Editing a nanobody against a Trifolium RNase H type-1 domain-containing protein

Target sequence: MPASGWVCLNTDGASKGEAGASGCGGILQHDNGTWLAGFAKFLGNTTAYMAEIWGLYEGLCLARNLGITRLEVQVDSEALVKAIQGSNVGGNMYWNIMKKIQELLNLDWEIRLTHIYREANRCADILANMGSNLAANKMIYEEPPLEVRQVLFDDFRGVSLPRVVLM

Starting nanobody, numbered sequentially along the chain: EVQLAESGGGLVEPGGSLRLSCAASGRVRRILTMGWGRQAPGKQRELVATITSDGDADYVDSVKGRFTISRDNAKNTVYLQMNSLKPEDTAVYYCNAKGSESENTVIVSWGQGTQVTVSS

Folding the sequences together gives this model.
Amino acid sequence: MPASGWVCLNTDGASKGEAGASGCGGILQHDNGTWLAGFAKFLGNTTAYMAEIWGLYEGLCLARNLGITRLEVQVDSEALVKAIQGSNVGGNMYWNIMKKIQELLNLDWEIRLTHIYREANRCADILANMGSNLAANKMIYEEPPLEVRQVLFDDFRGVSLPRVVLM
Amino acid sequence: EVQLAESGGGLVEPGGSLRLSCAASGRVRRILTMGWGRQAPGKQRELVATITSDGDADYVDSVKGRFTISRDNAKNTVYLQMNSLKPEDTAVYYCNAKGSESENTVIVSWGQGTQVTVSS
């Protein structure tokens, strides 16, 4: 749950096998945990790390377009958070998109960006995997898609429910 | 949390100079990047200059050659020397900082702003 008055952005990337079909996704939630928006995007063939970078970028863009001014950002990539903390963007293949992310972080909003464990990022993971399968390039969800509704319900209650298999 | 306190704004004639300063305080492990943005009336805030802890500076094209950013790492203070000021430089100037609160958490914060007015 984000701090009072803060919107929470969770993002993730997904890649099928090594450098296979990839996608990214994320969710924006109000400080009370209710759905504000979500996205899923097809990335073509790329790496899991590039997919996570794109997820962060697209999530920040969505939050900005919605006029959010206080944003808690949560990602499950330790490497990405460390890259954001670096004093320089090194000369590597990710430089251009990382520069755009740094520019977005410095816009006129308050940002708190935190690494979280994968188990706490389930909605974003689902949306990222949906992205890797999209026929369209990107989807914006103003209401929760069916695929995430049970996870949102479980997260709101703070419990994991046993899966019931229909017989 | 990072607290940012700007000073040094004021009224100046075209061609004049001002030096802004901003001190960062609060609970952070390390201040990574500091910088200045500005917001003119009716416009969006734009980033003007940034500087890393290693001293690497970057500027928006409209101020290159006229503005110089520097920082004192021991005091967590950033400065903006503004020379050859023009009326279009009139804006509220905001300090910003990117800090490492922990190895797992980055925060980006802005100050309250200081007014710079360049008028004939």
């Amino acid at each position: 749950m984000p701090a009072s008055g803060w919107v929470c952005l969770n993002t993730d990337g997904a890649s099928k096998g090594e450098a296979g079909a990839s996608g990214c996704g994320g969710i924006l939630q109000h400080d009370n945990g209710t759905w504000l928006a979500g996205f899923a995007k097809f990335l073509g063939n790329t790496t899991a790390y590039m997919a996570e970078i794109w997820g962060l970028y697209e999530g920040l863009c969505l939050a900005r377009n919605l006029g959010i001014t206080r944003l808690e950002v949560q990602v499950d990539s330790e490497a990405l958070v460390k890259a954001i903390q670096g004093s320089n963007v090194g000369g590597n293949m990710y430089w251009n998109i990382m520069k755009k992310i740094q520019e977005l972080l410095n816009l006129d909003w308050e940002i708190r960006l935190t690494h979280i464990y994968r188990e706490a990022n389930r909605c974003a993971d689902i949306l990222a995997n949906m992205g890797s399968n999209l026929a369209a390039n990107k989807m914006i969800y103003e209401e929760p898609p069916l695929e995430v509704r049970q996870v949102l319900f479980d997260d709101f209650r703070g419990v994991s429910l046993p899966r019931v298999v229909l017989m | 949390e990072v607290q940012l306190a700007e000073s040094g704004g004021g009224l100046v004639e075209p061609g004049g100079s001002l030096r802004l300063s901003c001190a960062a305080s609060g609970r952070v492990r390390r201040i990574l990047t500091m910088g200045w943005g500005r917001q003119a009336p009716g416009k969006q805030r734009e980033l003007v200059a940034t500087i890393t802890s290693d001293g690497d500076a970057d500027y928006v094209d409209s101020v290159k050659g006229r503005f110089t950013i520097s920082r004192d790492n021991a005091k967590n203070t950033v400065y903006l020397q503004m020379n050859s000021l023009k009326p279009e430089d009139t804006a509220v100037y905001y300090c910003n900082a990117k800090g490492s609160e922990s190895e797992n958490t980055v925060i980006v914060s802005w100050g309250q702003g200081t007014q710079v007015t360049v008028s004939s």

Structures and outcomes alike come from comparing computed models of the interface, not from measurement.

1. Binder V106 rests against target I84 and Q85 and pairs its backbone with target L113, while binder I107 leans on target R112. What do V106F and I107Q do together? Result: The mutant is far less likely to bind, by the model, than the starting design, which remains the parent. No reliable pose emerges, so the contacts cannot show which edit is responsible.

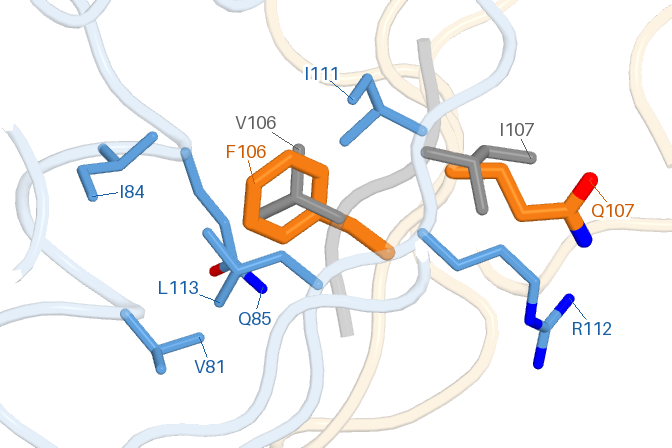
V106F and I107Q near target I84, Q85, R112 and L113, with old side chains gray, new ones orange and target residues blue. Only one of the repeated predictions is pictured each time, with dashes for its possible hydrogen bonds; the description keeps to bonds found in a majority of the models.

2. What if I107V alone shortens the side chain lying against target R112? Result: The modelled interface improves, and this mutant becomes the parent. Valine touches R112 just as isoleucine does, so the contacts leave the gain unexplained.

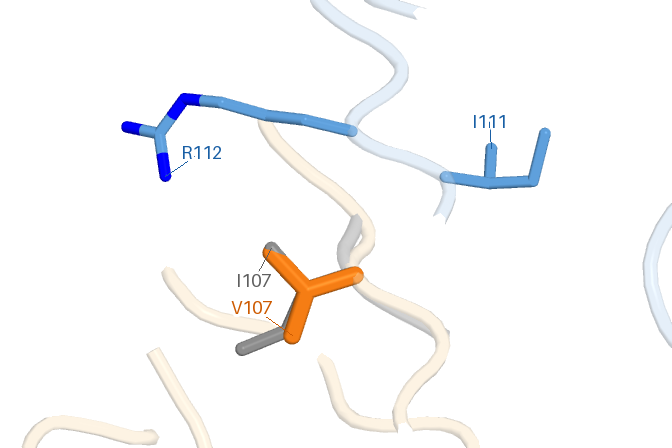
I107V beside target I111 and R112.

3. Binder N104 sits against target H115, and their backbones share a hydrogen bond. How does N104G, which removes the side chain, fare? Result: It underperforms badly in silico and is dropped. The model cannot place the binder with confidence, perhaps because glycine makes this stretch of CDR3 too flexible to hold its backbone pairing.

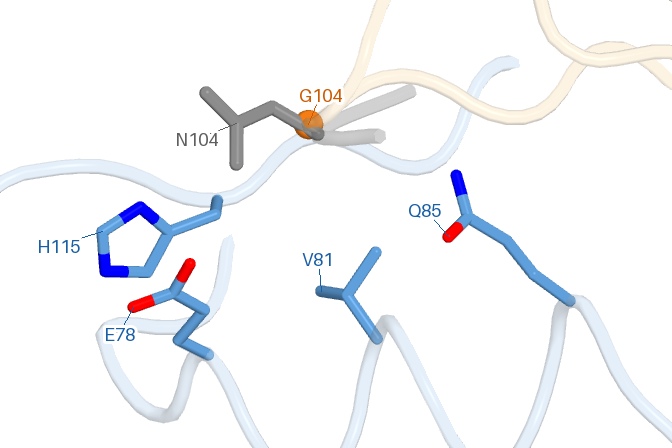
N104G with target E78, V81, Q85 and H115.

4. Binder E101 forms a salt bridge with target R112. What happens with E101P? Result: The modelled interface deteriorates, so the parent stays. Proline makes no lasting contact, and binder E1 takes over the salt bridge. Binder T105 also trades its hydrogen bond to target T114 for one from its backbone to target Q85. The lost charge or proline's rigid backbone may shift the loop.

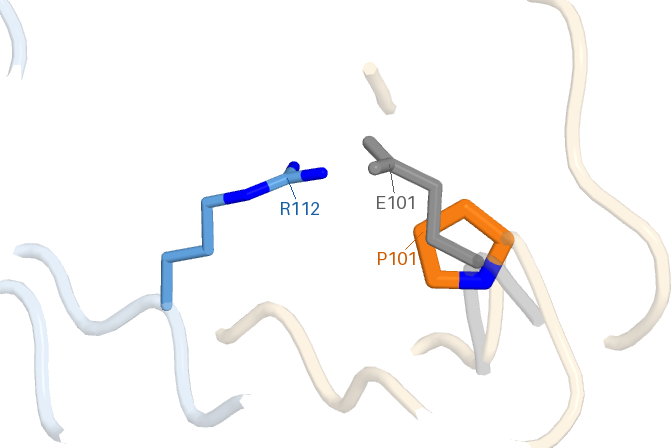
E101P next to target R112.

5. Binder K98 hydrogen-bonds to target Q102, and binder V108 meets target I111 through both packing and backbone pairing. What comes of K98F with V108M? Result: Predicted binding becomes much less likely, and neither edit is kept. There is no dependable pose to inspect, though losing lysine's hydrogen bond is one possible cost.

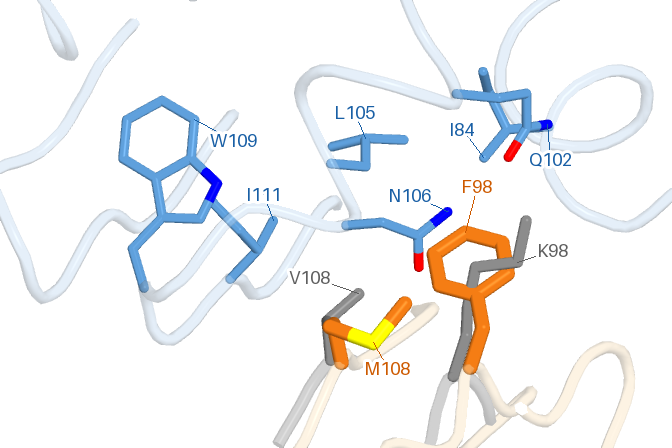
K98F and V108M near target I84, Q102, L105 and I111.

6. Binder E101 pairs with target R112, the backbone of binder S102 bonds to target Q85, and binder N104 holds target H115. How does the loop take E101L, S102R and N104G? Result: The mutant falls far below the parent in silico, with no convincing pose. N104G is damaging alone and may be enough to explain this.

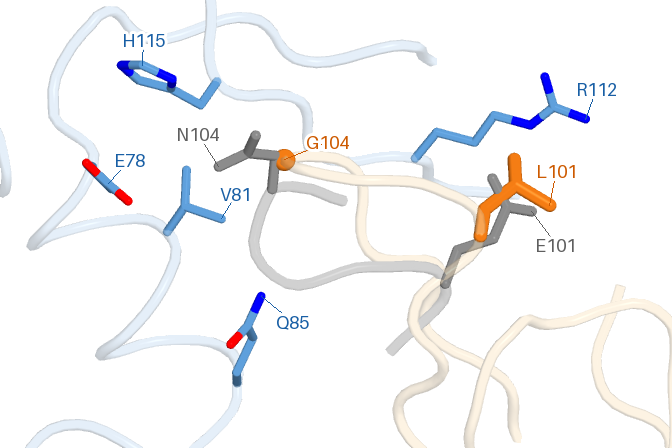
E101L and N104G near target Q85, R112 and H115.

7. Binder R29 has no regular partner, while binder K98 and S102 hydrogen-bond to target Q102 and Q85, respectively. What about R29Y, K98S and S102R? Result: By the model, this mutant is much less likely to bind, and it is discarded. Its placement is uncertain. Like mutant 5 it removes K98, which hints at a role for the lysine without isolating it.

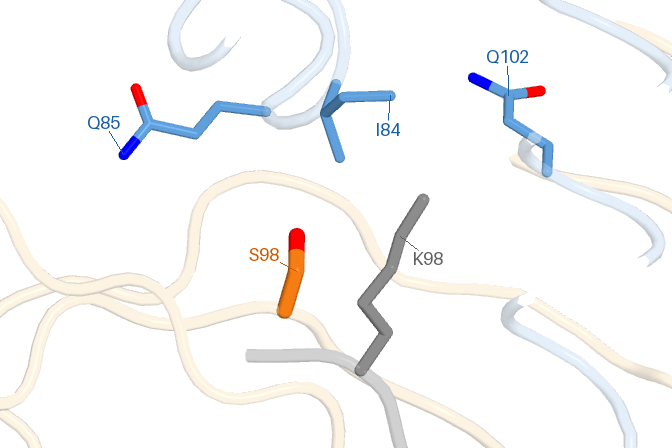
K98S with target I84, Q85 and Q102.

8. Binder L32 lies against target Q85, and binder V108 against target I111. Do L32T and V108I alter the fit? Result: The modelled interface deteriorates sharply, and the parent stands. Binder I108 keeps the backbone pairing and touches target L105 and I111, but binder T32 only grazes Q85, and binder T105 slips off target R112. Those losses may outweigh the added packing.

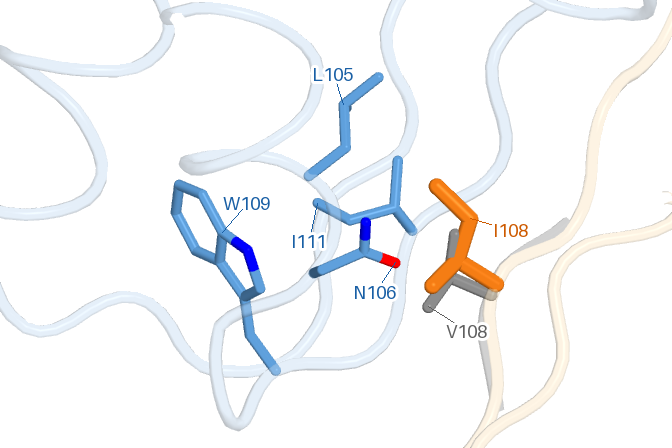
V108I among target L105, N106, W109 and I111.

9. Binder I31 makes no consistent contact, V106 meets target Q85 and L113, and binder V108 meets target I111. What follows from I31V, V106I and V108F? Result: The mutant outperforms the parent in silico, and all three edits carry forward. Binder I106 nestles against target V81, I84, Q85 and L113, while binder F108 covers target I84, L105 and I111. Both keep their backbone pairing. Fuller burial of this largely hydrophobic patch probably offsets lost hydrogen bonds to target Q102 and Q85 and lost packing against H115, though no single edit can take the credit.

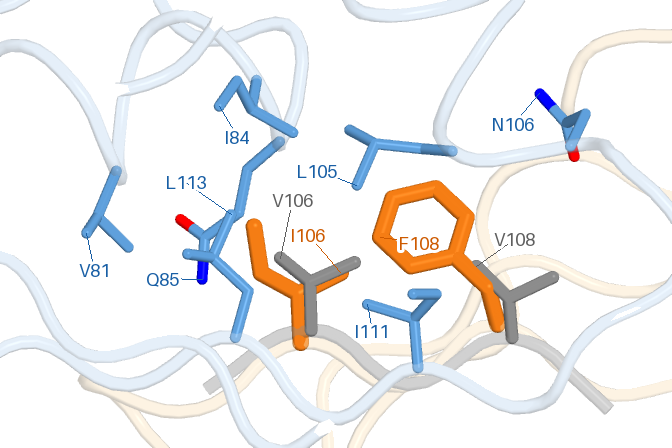
V106I and V108F with target V81, I84, L105, I111 and L113.

10. Binder T105 hydrogen-bonds to target T114. What does T105W do? Result: The model finds binding far less likely and settles on no trustworthy pose, so threonine stays. Tryptophan lacks the hydroxyl and may be too bulky to lie along the target's strand.

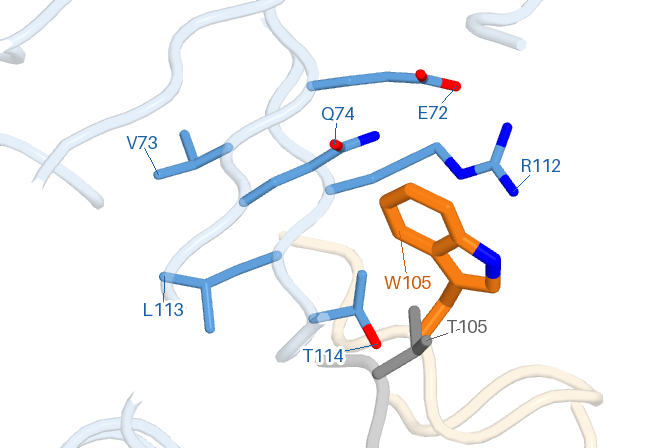
T105W near target E72, Q74, R112 and T114.

11. Binder L32 presses on target Q85, which binder S100 only brushes. How do L32N and S100I perform? Result: The modelled interface improves, making this the new parent. Binder N32 hydrogen-bonds to the backbone of Q85, and binder I100 supplies the packing. Binder E103, N104 and T105 also regain contacts with target Q85, H115 and R112, respectively. The edits plausibly complement each other, giving Q85 both a polar and a nonpolar partner.

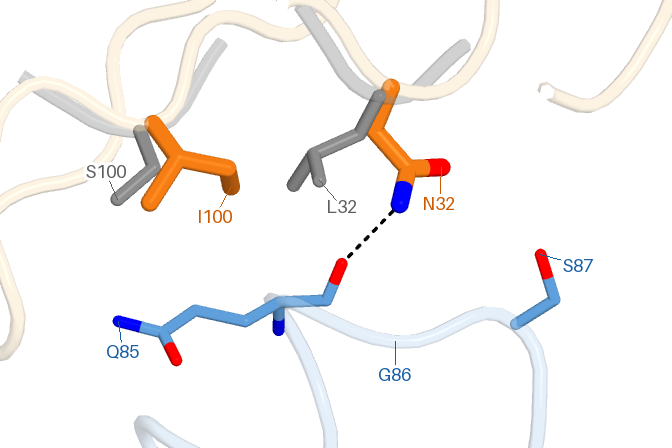
L32N and S100I beside target Q85, G86 and S87.

12. Binder N96 makes a hydrogen bond to target N106. What changes with N96Y? Result: The mutant underperforms in silico and is set aside. Tyrosine still bonds to N106 and adds packing there, but binder F108 loses touch with target I84. The larger ring may nudge the binder off the hydrophobic patch.

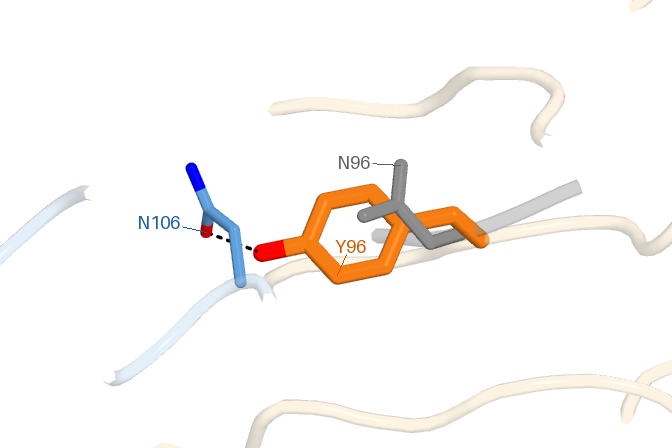
N96Y next to target N106.

13. Binder N104 contacts target H115, while binder I106 and F108 fill the patch around target I84. What is the effect of N104Y, I106F and F108R? Result: The modelled interface deteriorates greatly, and the parent is retained. Backbone pairing survives, binder Y104 bonds to target E78, and binder F106 swaps target V81 for L105. Binder R108 no longer packs against target I84 or I111, and binder N96 loses target N106. A charge on the hydrophobic patch is a likely cost, though it is not tested alone.

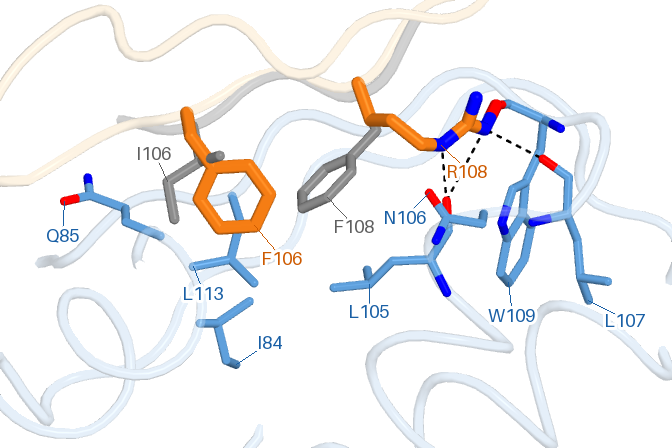
I106F and F108R among target I84, Q85, L105, N106 and L113.

14. Binder I100 rests on target Q85, which binder S102 skims, and binder F108 covers target I84, L105 and I111. Where do I100V, S102K and F108Y lead? Result: To a mutant far less likely to bind, by the model, and it is not kept. Binder Y108 hydrogen-bonds to target Q102 but leaves I84. Binder V100 hardly reaches Q85, K102 has no stable partner, and contacts from binder N96 and T105 are lost. The new polar bond seemingly cannot repay these losses.

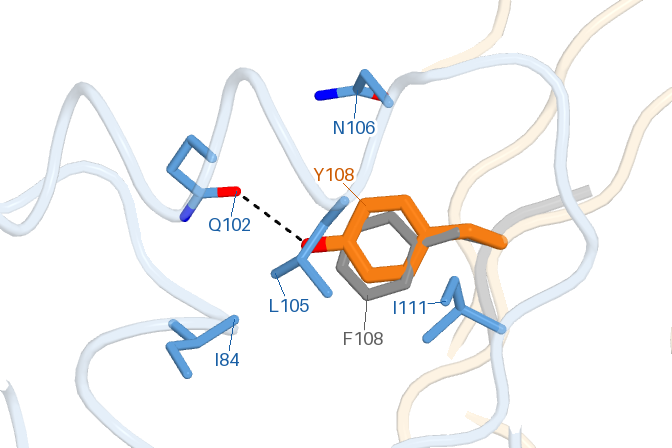
F108Y with target I84, Q102, L105, N106 and I111.

15. In the current parent, binder T105 touches target R112 as well as bonding to target T114. How does T105W fare in this setting? Result: Again it underperforms by a wide margin in silico, without a credible pose. The same outcome in two parents suggests that the site itself does not suit tryptophan.

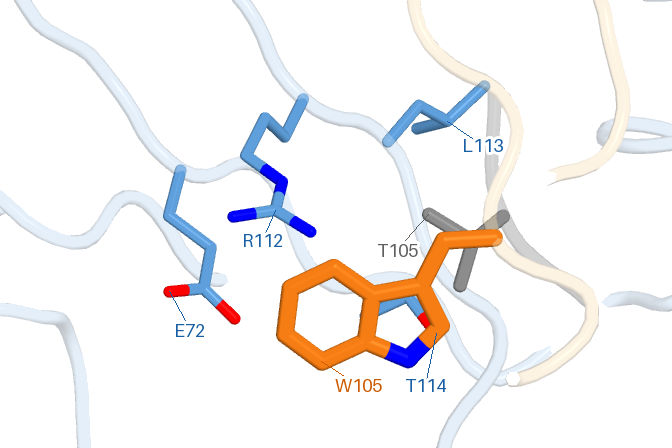
T105W beside target E72, R112, L113 and T114.

16. Binder N104 lies on target H115, and binder I106 and F108 flank target I84. What if N104L is combined with I106V and F108V, restoring both starting valines? Result: The modelled interface deteriorates steeply, leaving the parent in place. Binder L104 touches target E78 and H115, but neither valine reaches target V81 or I84. Hydrogen bonds from binder N96 and W110 disappear, while one from K98 returns. An underfilled hydrophobic patch is the likeliest explanation.

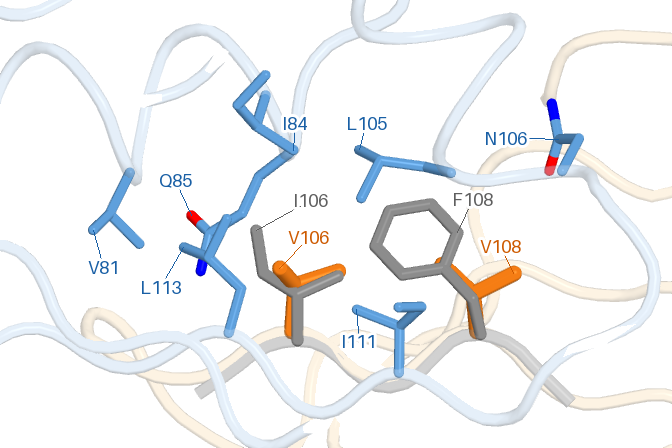
I106V and F108V near target V81, I84, L105, I111 and L113.

17. Binder N104 both packs against target H115 and pairs with its backbone. What does N104S do alone? Result: The modelled interface is essentially unchanged in quality, and the parent is kept. Serine gives up the packing but retains the backbone bond. Set beside the glycine mutant, this suggests that backbone shape matters more here than side-chain contact.

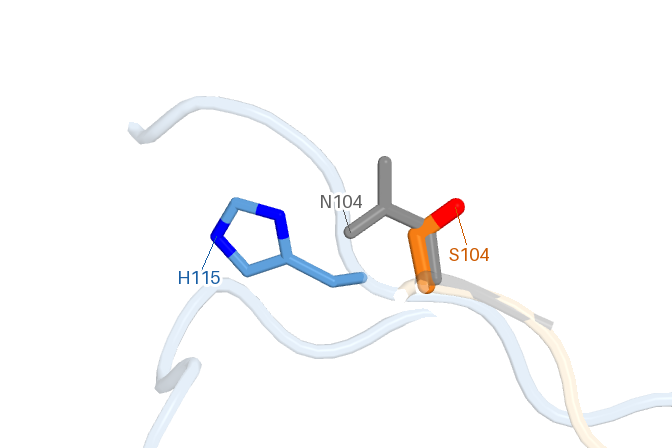
N104S next to target H115.

The best design overall carries I31V, L32N, S100I, V106I, I107V and V108F. It far outperforms the starting nanobody in silico, and its interface is predicted with confidence.

Final sequence: EVQLAESGGGLVEPGGSLRLSCAASGRVRRVNTMGWGRQAPGKQRELVATITSDGDADYVDSVKGRFTISRDNAKNTVYLQMNSLKPEDTAVYYCNAKGIESENTIVFSWGQGTQVTVSS

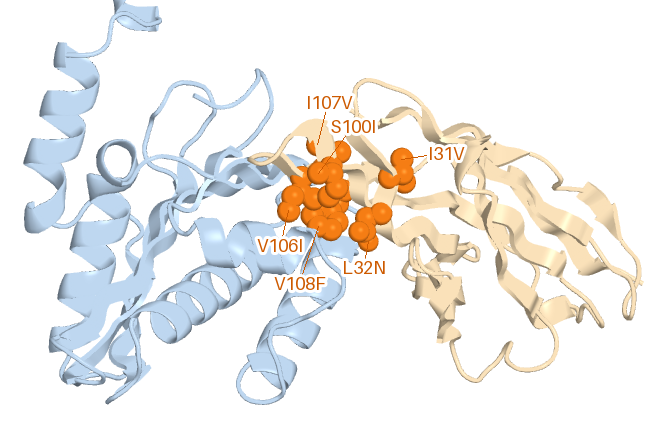
The final complex, with the target pale blue, the binder pale orange and side chains that differ from the start as orange spheres.

What does this target want from a binder? The predictions favor a CDR3 that runs along the target's strand, with binder positions 104, 106 and 108 pairing backbone to backbone with target H115, L113 and I111. Isoleucine at 106 together with phenylalanine at 108 fills the hydrophobic patch between that strand and target helix residues V81, I84 and L105. The intervening binder positions do best with compact side chains: threonine at 105 for target T114, and valine at 107 for target R112.

Around this core, the predictions favor binder E101 for its salt bridge to target R112, and the binder pair N32 and I100 at target Q85. Binder N96 and K98 supply hydrogen bonds to target N106 and the I84 backbone, while binder R45, S109 and W110 hold target L107, D108 and E110. Asparagine or serine serves at binder 104.

Single edits argue against glycine at 104, tryptophan at 105, proline at 101 and tyrosine at 96. Combined edits argue, less decisively, against replacing K98, putting phenylalanine at 106, adding a charge or hydroxyl at 108, or shrinking both 106 and 108 to valine.